Mutations in a minibinder against a Clostridium phage protein

A tryptophan, set in a loop between glutamates, is the most distinctive residue of the site on this Clostridium phage protein. The starting 91-residue binder lays a strand beside it and brings helices against nearby acidic stretches. All structures and binding outcomes here are computed predictions, and none has been measured.

Target sequence: MDKWMYSLTDSEVWQGEEFNTKEEAITEGRKEAIRGQEEEFRNDYFSVGQIEKVFPSGVDVENILENVAENTRADICEVGDDYLYDVTENHSQELEEKLNEVLFEWMKKYEYEPTFYAIKNIEQIEL

Starting binder sequence: SSSSLSSLLSEGGRFQISPPKPTPEQRAEAIAEAARLIAELRRSPENRRQAAFLATLLEKAEAAEPSGDLRDYYRLVARSYLAKRRLAEQQ

Backbone model:
Amino acid sequence: MDKWMYSLTDSEVWQGEEFNTKEEAITEGRKEAIRGQEEEFRNDYFSVGQIEKVFPSGVDVENILENVAENTRADICEVGDDYLYDVTENHSQELEEKLNEVLFEWMKKYEYEPTFYAIKNIEQIEL
Amino acid sequence: SSSSLSSLLSEGGRFQISPPKPTPEQRAEAIAEAARLIAELRRSPENRRQAAFLATLLEKAEAAEPSGDLRDYYRLVARSYLAKRRLAEQQ
């Protein structure tokens, strides 16, 4: 269940409390927007949006194979310019799956997964 | 639900994000920036009320720092953003 936030600003970066429901975010956002309105002149609305966890896209196996081929032939003649050109789609996909498994496990182990969230389903709420 | 960053960027390139919780160093930097902003606001009579409001939030954010409660910090950050925009518009 994805949580909700509110934003009192037009910033692309939303910092604030997370709420279990859209209604809670609206209620609290309205309270905070009204709280400071007398001291500020600003728009007659605020925003709410839903937090979405972001995951890494994974490896680009075609680039990895190209890099391996280039590195292998860097200090030798151009014999084998087509090294790894015959890798099939099925074999590339199998390799991609195995590499991603290792990469994502490693990223989780050492806490390299994204720690920021995307915001979706954004709505403006009139005051 | 979840989505890769690549997928989100391909939808037109621009989107809103929620960053991780601030480190103590990031909190201190934002508090120091807010203090400078309050001083700037106080230089003009038309900003006096906003400066006072922001100063109240700054005190609360500082008082909450030992507990780790971030609510007043987030209020301070949002109101600092709005105040900076107002100053820019007054130029």
């Amino acid at each position: 269940m994805d949580k909700w936030m509110y934003s009192l600003t037009d910033s692309e970066v939303w910092q604030g409390e997370e709420f279990n429901t859209k209604e809670e975010a609206i209620t609290e956002g309205r309270k905070e927007a009204i709280r400071g309105q007398e001291e500020e002149f600003r728009n007659d609305y605020f925003s709410v949006g839903q937090i979405e966890k972001v995951f890494p896209s994974g490896v680009d196996v075609e680039n990895i194979l190209e890099n391996v081929a280039e590195n292998t032939r860097a200090d030798i003649c151009e014999v084998g310019d087509d090294y790894l050109y015959d890798v099939t789609e099925n074999h590339s996909q199998e390799l991609e799956e195995k590499l991603n498994e290792v990469l994502f496990e490693w990223m989780k182990k050492y806490e390299y997964e994204p720690t920021f969230y995307a915001i979706k389903n954004i709505e403006q709420i009139e005051l | 639900s979840s989505s890769s960053l690549s997928s989100l960027l391909s939808e037109g390139g621009r989107f809103q994000i929620s960053p991780p919780k601030p480190t103590p160093e990031q909190r201190a930097e934002a508090i120091a920036e807010a203090a400078r902003l309050i001083a700037e606001l106080r230089r003009s009579p038309e900003n006096r009320r906003q400066a006072a409001f922001l100063a109240t939030l700054l005190e609360k954010a500082e008082a909450a720092e030992p507990s780790g409660d971030l609510r007043d910090y987030y209020r301070l950050v949002a109101r600092s953003y709005l105040a900076k925009r107002r100053l820019a518009e007054q130029q």

Introduced into binder helix 4, Y74R and R79K are a large predicted setback for binding. Y74 rests against target Q15 and G16, and R79 hydrogen-bonds to the backbone of target E32. The variant has no reliable placement, and the loss cannot be assigned to either mutation alone.

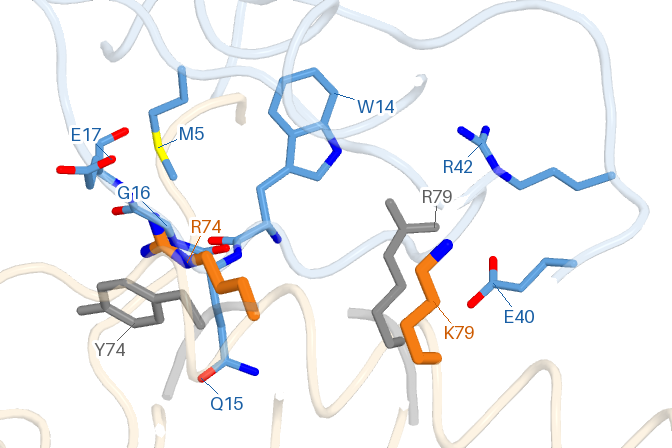
Y74R and R79K, overlaid on the earlier pose near target Q15, G16 and E40, with old side chains gray, new ones orange and target residues blue. These views use one predicted model apiece and draw its polar contacts as dashes; the text goes by what most predictions agree on, which may be fewer bonds.

Due to L82V, also in helix 4, the modelled interaction is undermined. The leucine lies against target T9, and with valine the complex is no longer placed confidently. The shorter, beta-branched side chain may fit poorly and is less suited to a helix.

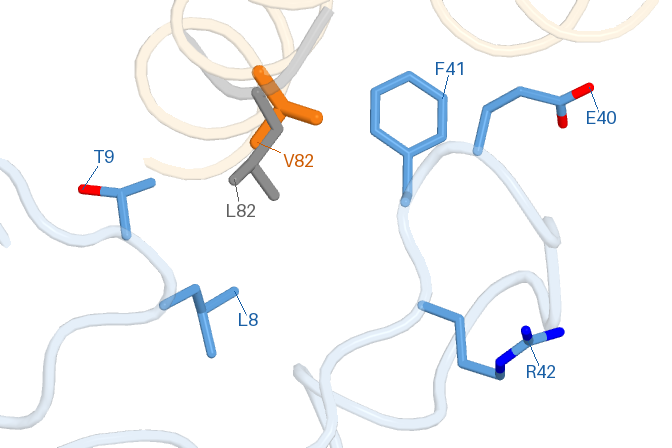
L82V near target L8, T9 and F41.

F53K, in helix 3, has essentially no predicted effect. Lysine keeps the phenylalanine's contact with target E39 and adds target F41, while binder R75 and R79 lose contacts with target E32. Gains and losses may cancel, and the mutation is not kept.

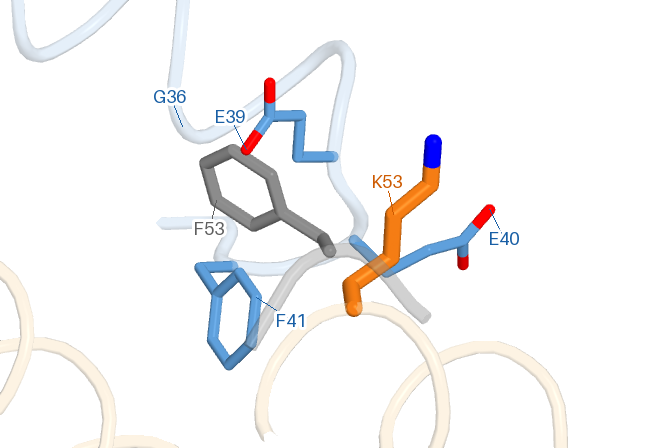
F53K near target E39 and F41.

For Y74N with R75Y, the computed call is much worse. The mutations remove the ring lying on target Q15 and G16 and the arginine that forms a salt bridge with target E32. No dependable pose emerges, and either change could be responsible.

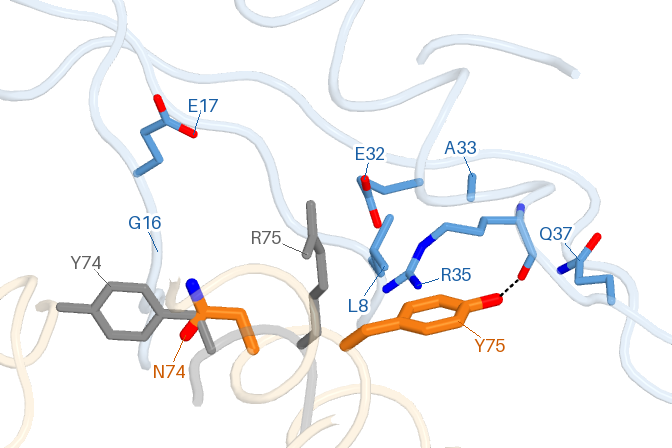
Y74N and R75Y near target G16, E17, E32 and R35.

According to the prediction, Q50P in helix 3 makes the binder better at holding the target. Glutamine touches target E40, whereas proline touches both E40 and F41. Its compact, nonpolar ring plausibly suits the aromatic face of F41. This variant becomes the best design so far.

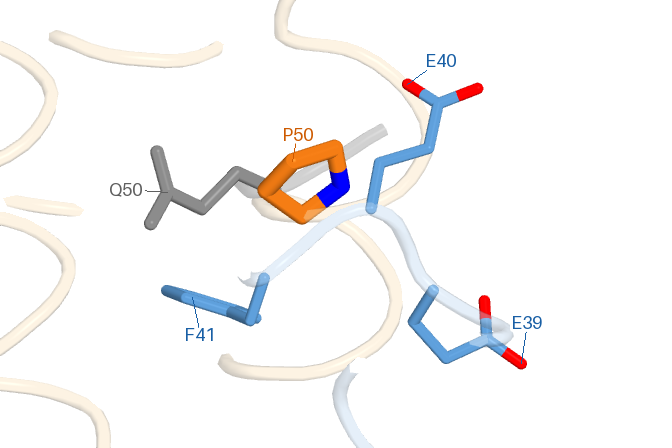
Q50P near target E39, E40 and F41.

Introduced into strand 2, Q16R and S18G are a predicted improvement. R16 retains the glutamine's contacts with target E12, W14, I119 and I122, and its charge may suit E12. G18 gives up a hydrogen bond to the target W14 backbone but stays paired with target Y117. Binder S3, S4 and S6 also gain contacts, with target E52 and S57. The credit cannot be divided, and both mutations are carried forward.

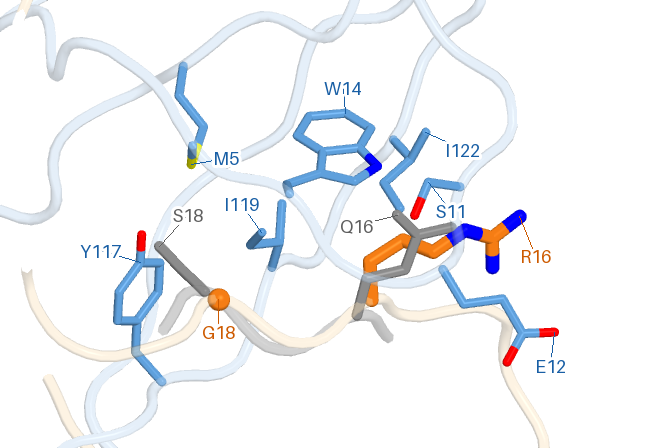
Q16R and S18G near target E12, W14, Y117 and I119.

Due to Y81K in helix 4, the predicted interaction is weakened. Tyrosine covers target T9 and S11 and hydrogen-bonds to target D10, but lysine keeps only the T9 contact. A positive charge does not appear to replace the ring and hydroxyl, even beside an aspartate.

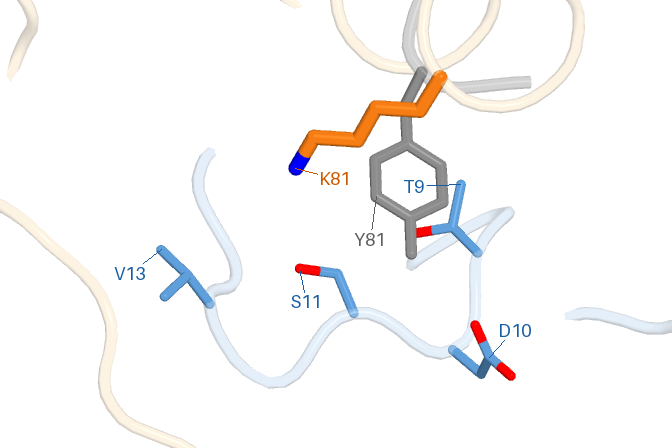
Y81K near target T9, D10 and S11.

S2D with R16L is computed to be unfavorable. In strand 1, S2 sits against target K53 and F55, where aspartate makes no lasting contact. L16 still touches target W14 and I119, but loses E12, I122 and the backbone bond to I119. Both strands lose contacts, so neither mutation can be singled out.

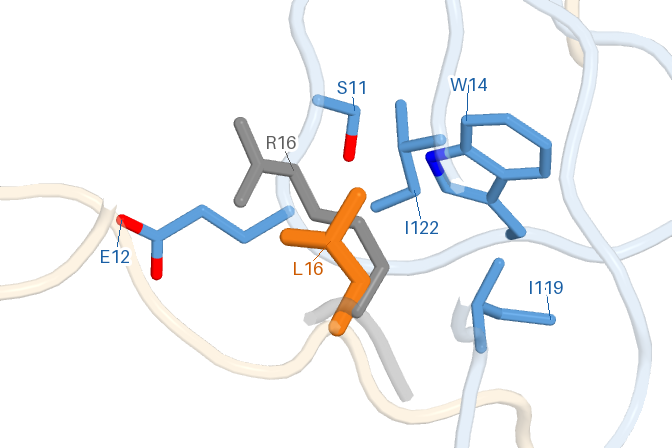
R16L near target E12, W14, I119 and I122.

For L82Y, the predicted call is much worse. Leucine by now touches target T9 and F41. Tyrosine keeps both and adds hydrogen bonds to the backbone of target L8 and D10, so the contacts do not explain the decline. Together with L82V, the result suggests a close requirement for leucine's size and shape.

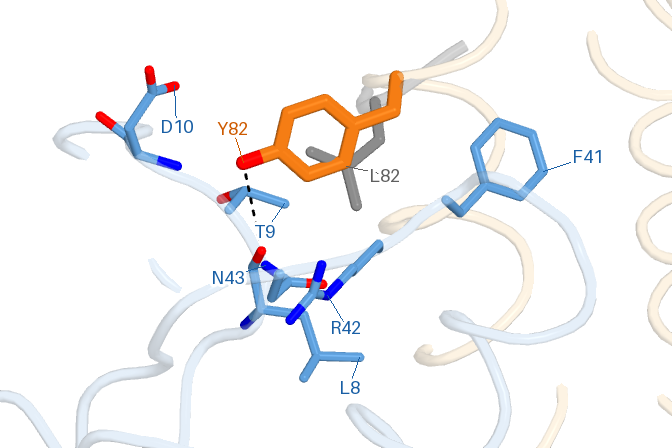
L82Y near target L8, T9, D10 and F41.

According to the prediction, F53M makes the binder far worse at holding the target. In the best design so far, F53 spans target R35, G36, E39 and F41, while methionine reaches only E39. A broad ring may be needed to cover this surface. The neutral F53K result came when F53 touched only E39 and presumably had less to lose.

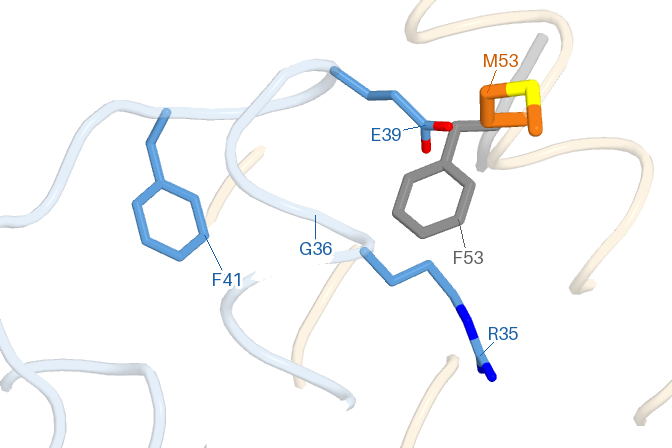
F53M near target R35, G36, E39 and F41.

Introduced together, S3G in strand 1 and R49N in helix 3 are a major predicted setback. S3 hydrogen-bonds to target E52 and pairs with the backbone of target K53 and F55, while R49 forms a salt bridge with target E39. The variant's placement is uncertain. Added strand flexibility, lost charge or both may be the cause.

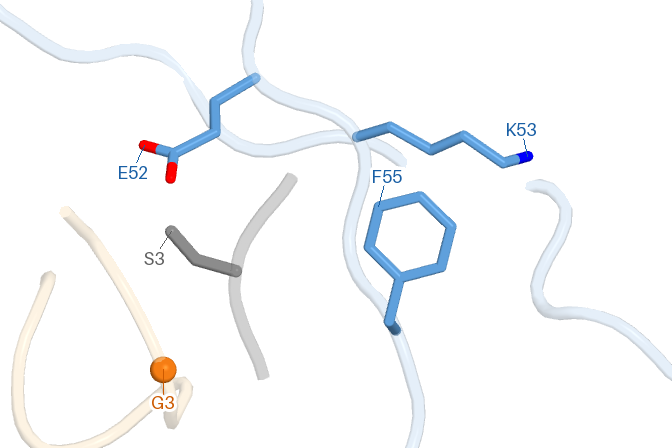
S3G near target E52, K53 and F55.

Due to A83D in helix 4, the modelled interaction is severely undermined. Alanine only grazes target F41, yet with aspartate no convincing complex is found. A carboxylate is probably costly beside this aromatic ring and the acidic residues preceding it.

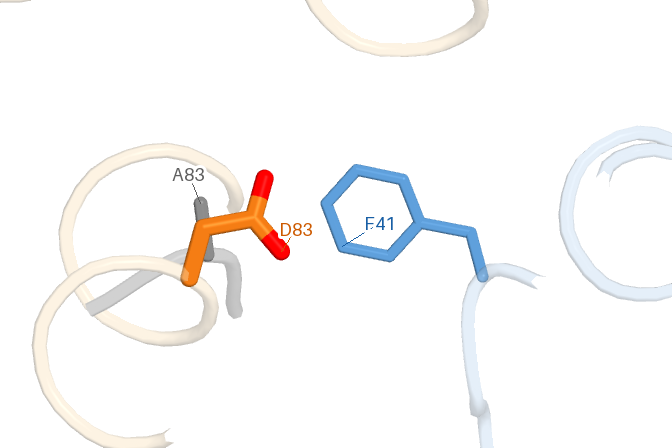
A83D, overlaid on the earlier pose near target F41.

R79L is predicted to be strongly unfavorable. The arginine now rests on target F41 and hydrogen-bonds to target N43 and the backbone of target E32. Leucine preserves only the F41 contact, which suggests that the polar tip matters as well as the nonpolar stem.

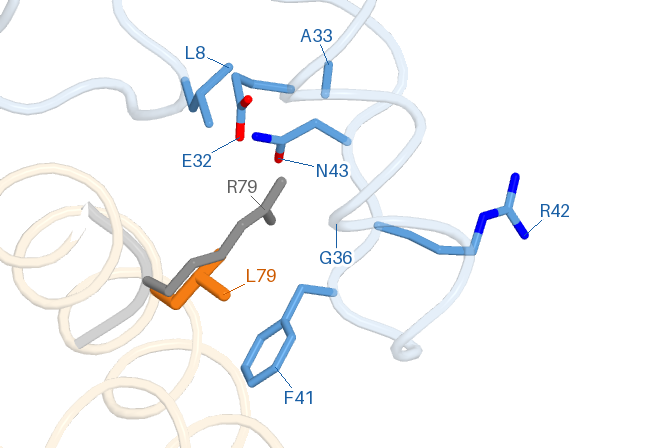
R79L near target E32, F41 and N43.

For F53H, the computed call is much worse. Like methionine, histidine retains target E39 but loses R35, G36 and F41. A smaller, more polar ring seems unable to stand in for phenylalanine.

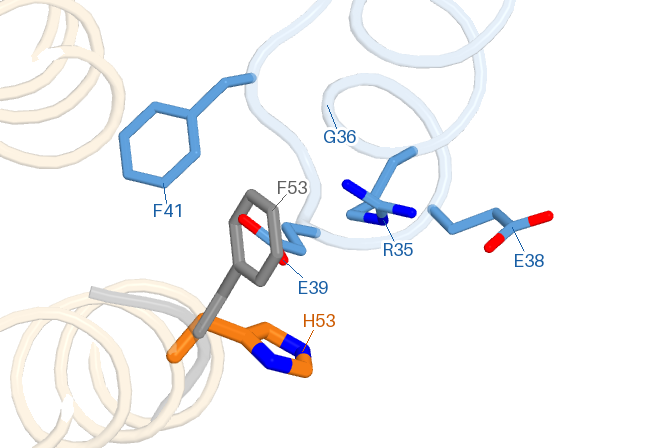
F53H near target R35, G36, E39 and F41.

According to the prediction, F53Q with R86L makes the binder much worse at holding the target. The phenyl ring is removed, as is the helix 4 arginine that hydrogen-bonds to the backbone of target E40, and no trustworthy pose remains. This agrees with the methionine and histidine results, although the share due to R86L is unknown.

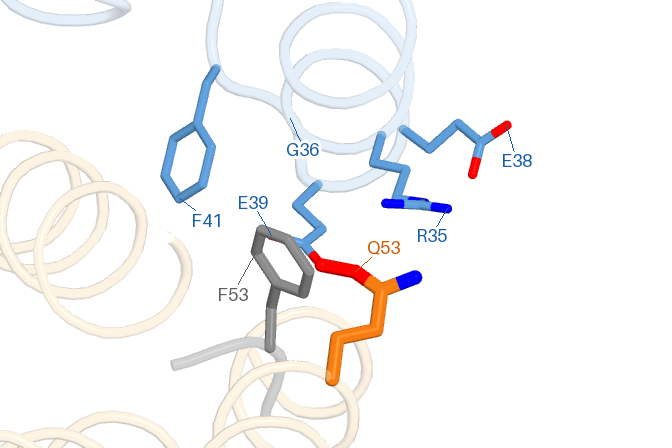
F53Q near target R35, G36, E39 and F41.

Introduced into this binder, A83E is a large predicted setback. As with aspartate, replacing the methyl group at the edge of target F41 leaves the binder without a reliable position. Extra length does not rescue the acid, and charge or bulk could be at fault.

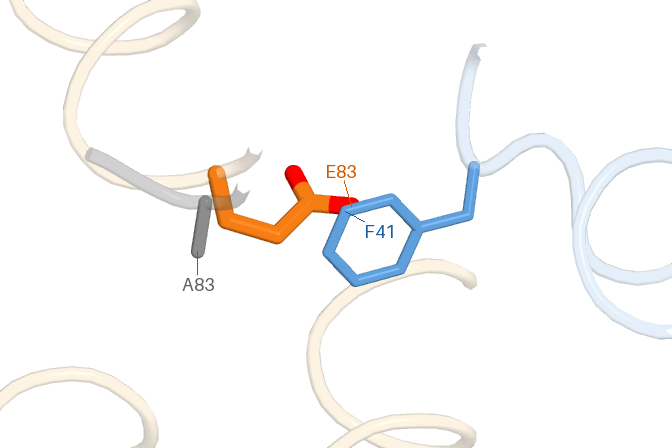
A83E, overlaid on the earlier pose near target F41.

Due to P19L in strand 2, the predicted interaction is reinforced. Leucine keeps the proline's contacts with target V13 and Q15, and its backbone adds hydrogen bonds to target W14 and Y117. Proline lacks an amide hydrogen, so replacing it likely lets the strand pair more fully. The mutation is kept.

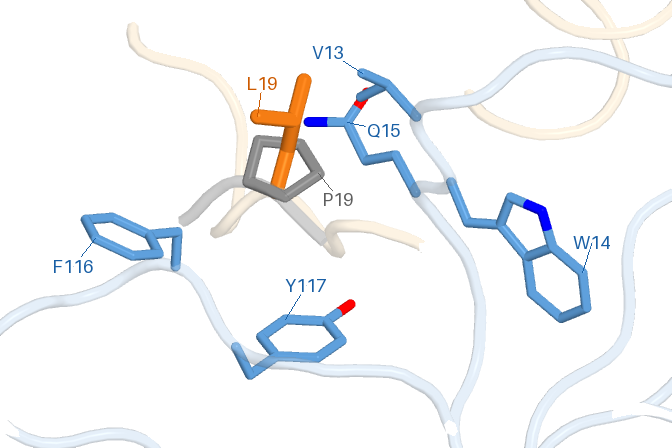
P19L near target V13, W14, Q15 and Y117.

The best design overall carries Q16R, S18G, P19L and Q50P. It is predicted to bind far better than the starting design, and its interface is modelled with confidence.

Final binder sequence: SSSSLSSLLSEGGRFRIGLPKPTPEQRAEAIAEAARLIAELRRSPENRRPAAFLATLLEKAEAAEPSGDLRDYYRLVARSYLAKRRLAEQQ

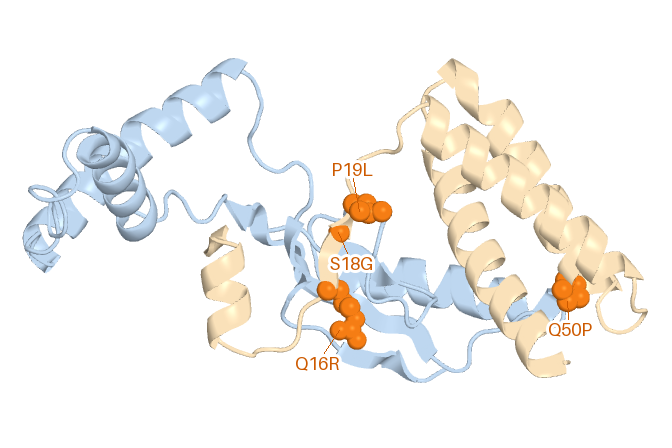
The whole final complex, with the target pale blue, the binder pale orange and side chains that differ from the start shown as orange spheres.

The predictions favor a binder that pairs its backbone with the target, through S3 at target K53 and F55 and through positions 16 to 19 at target E12, W14, Y117 and I119. In the latter stretch they prefer leucine to proline at 19, and arginine at 16 in combination with glycine at 18. Around target F41, they favor proline at binder position 50, phenylalanine at 53, arginine at 79, leucine at 82 and alanine at 83, with tyrosine at 81 meeting target T9 to S11. Binder S2, R49, Y74, R75 and R86 also seem worth keeping, although each is changed only alongside another residue.

The predictions disfavor acids at binder position 83, valine or tyrosine at 82, lysine at 81, leucine at 79, and replacing F53 once it covers the surface from target R35 to F41.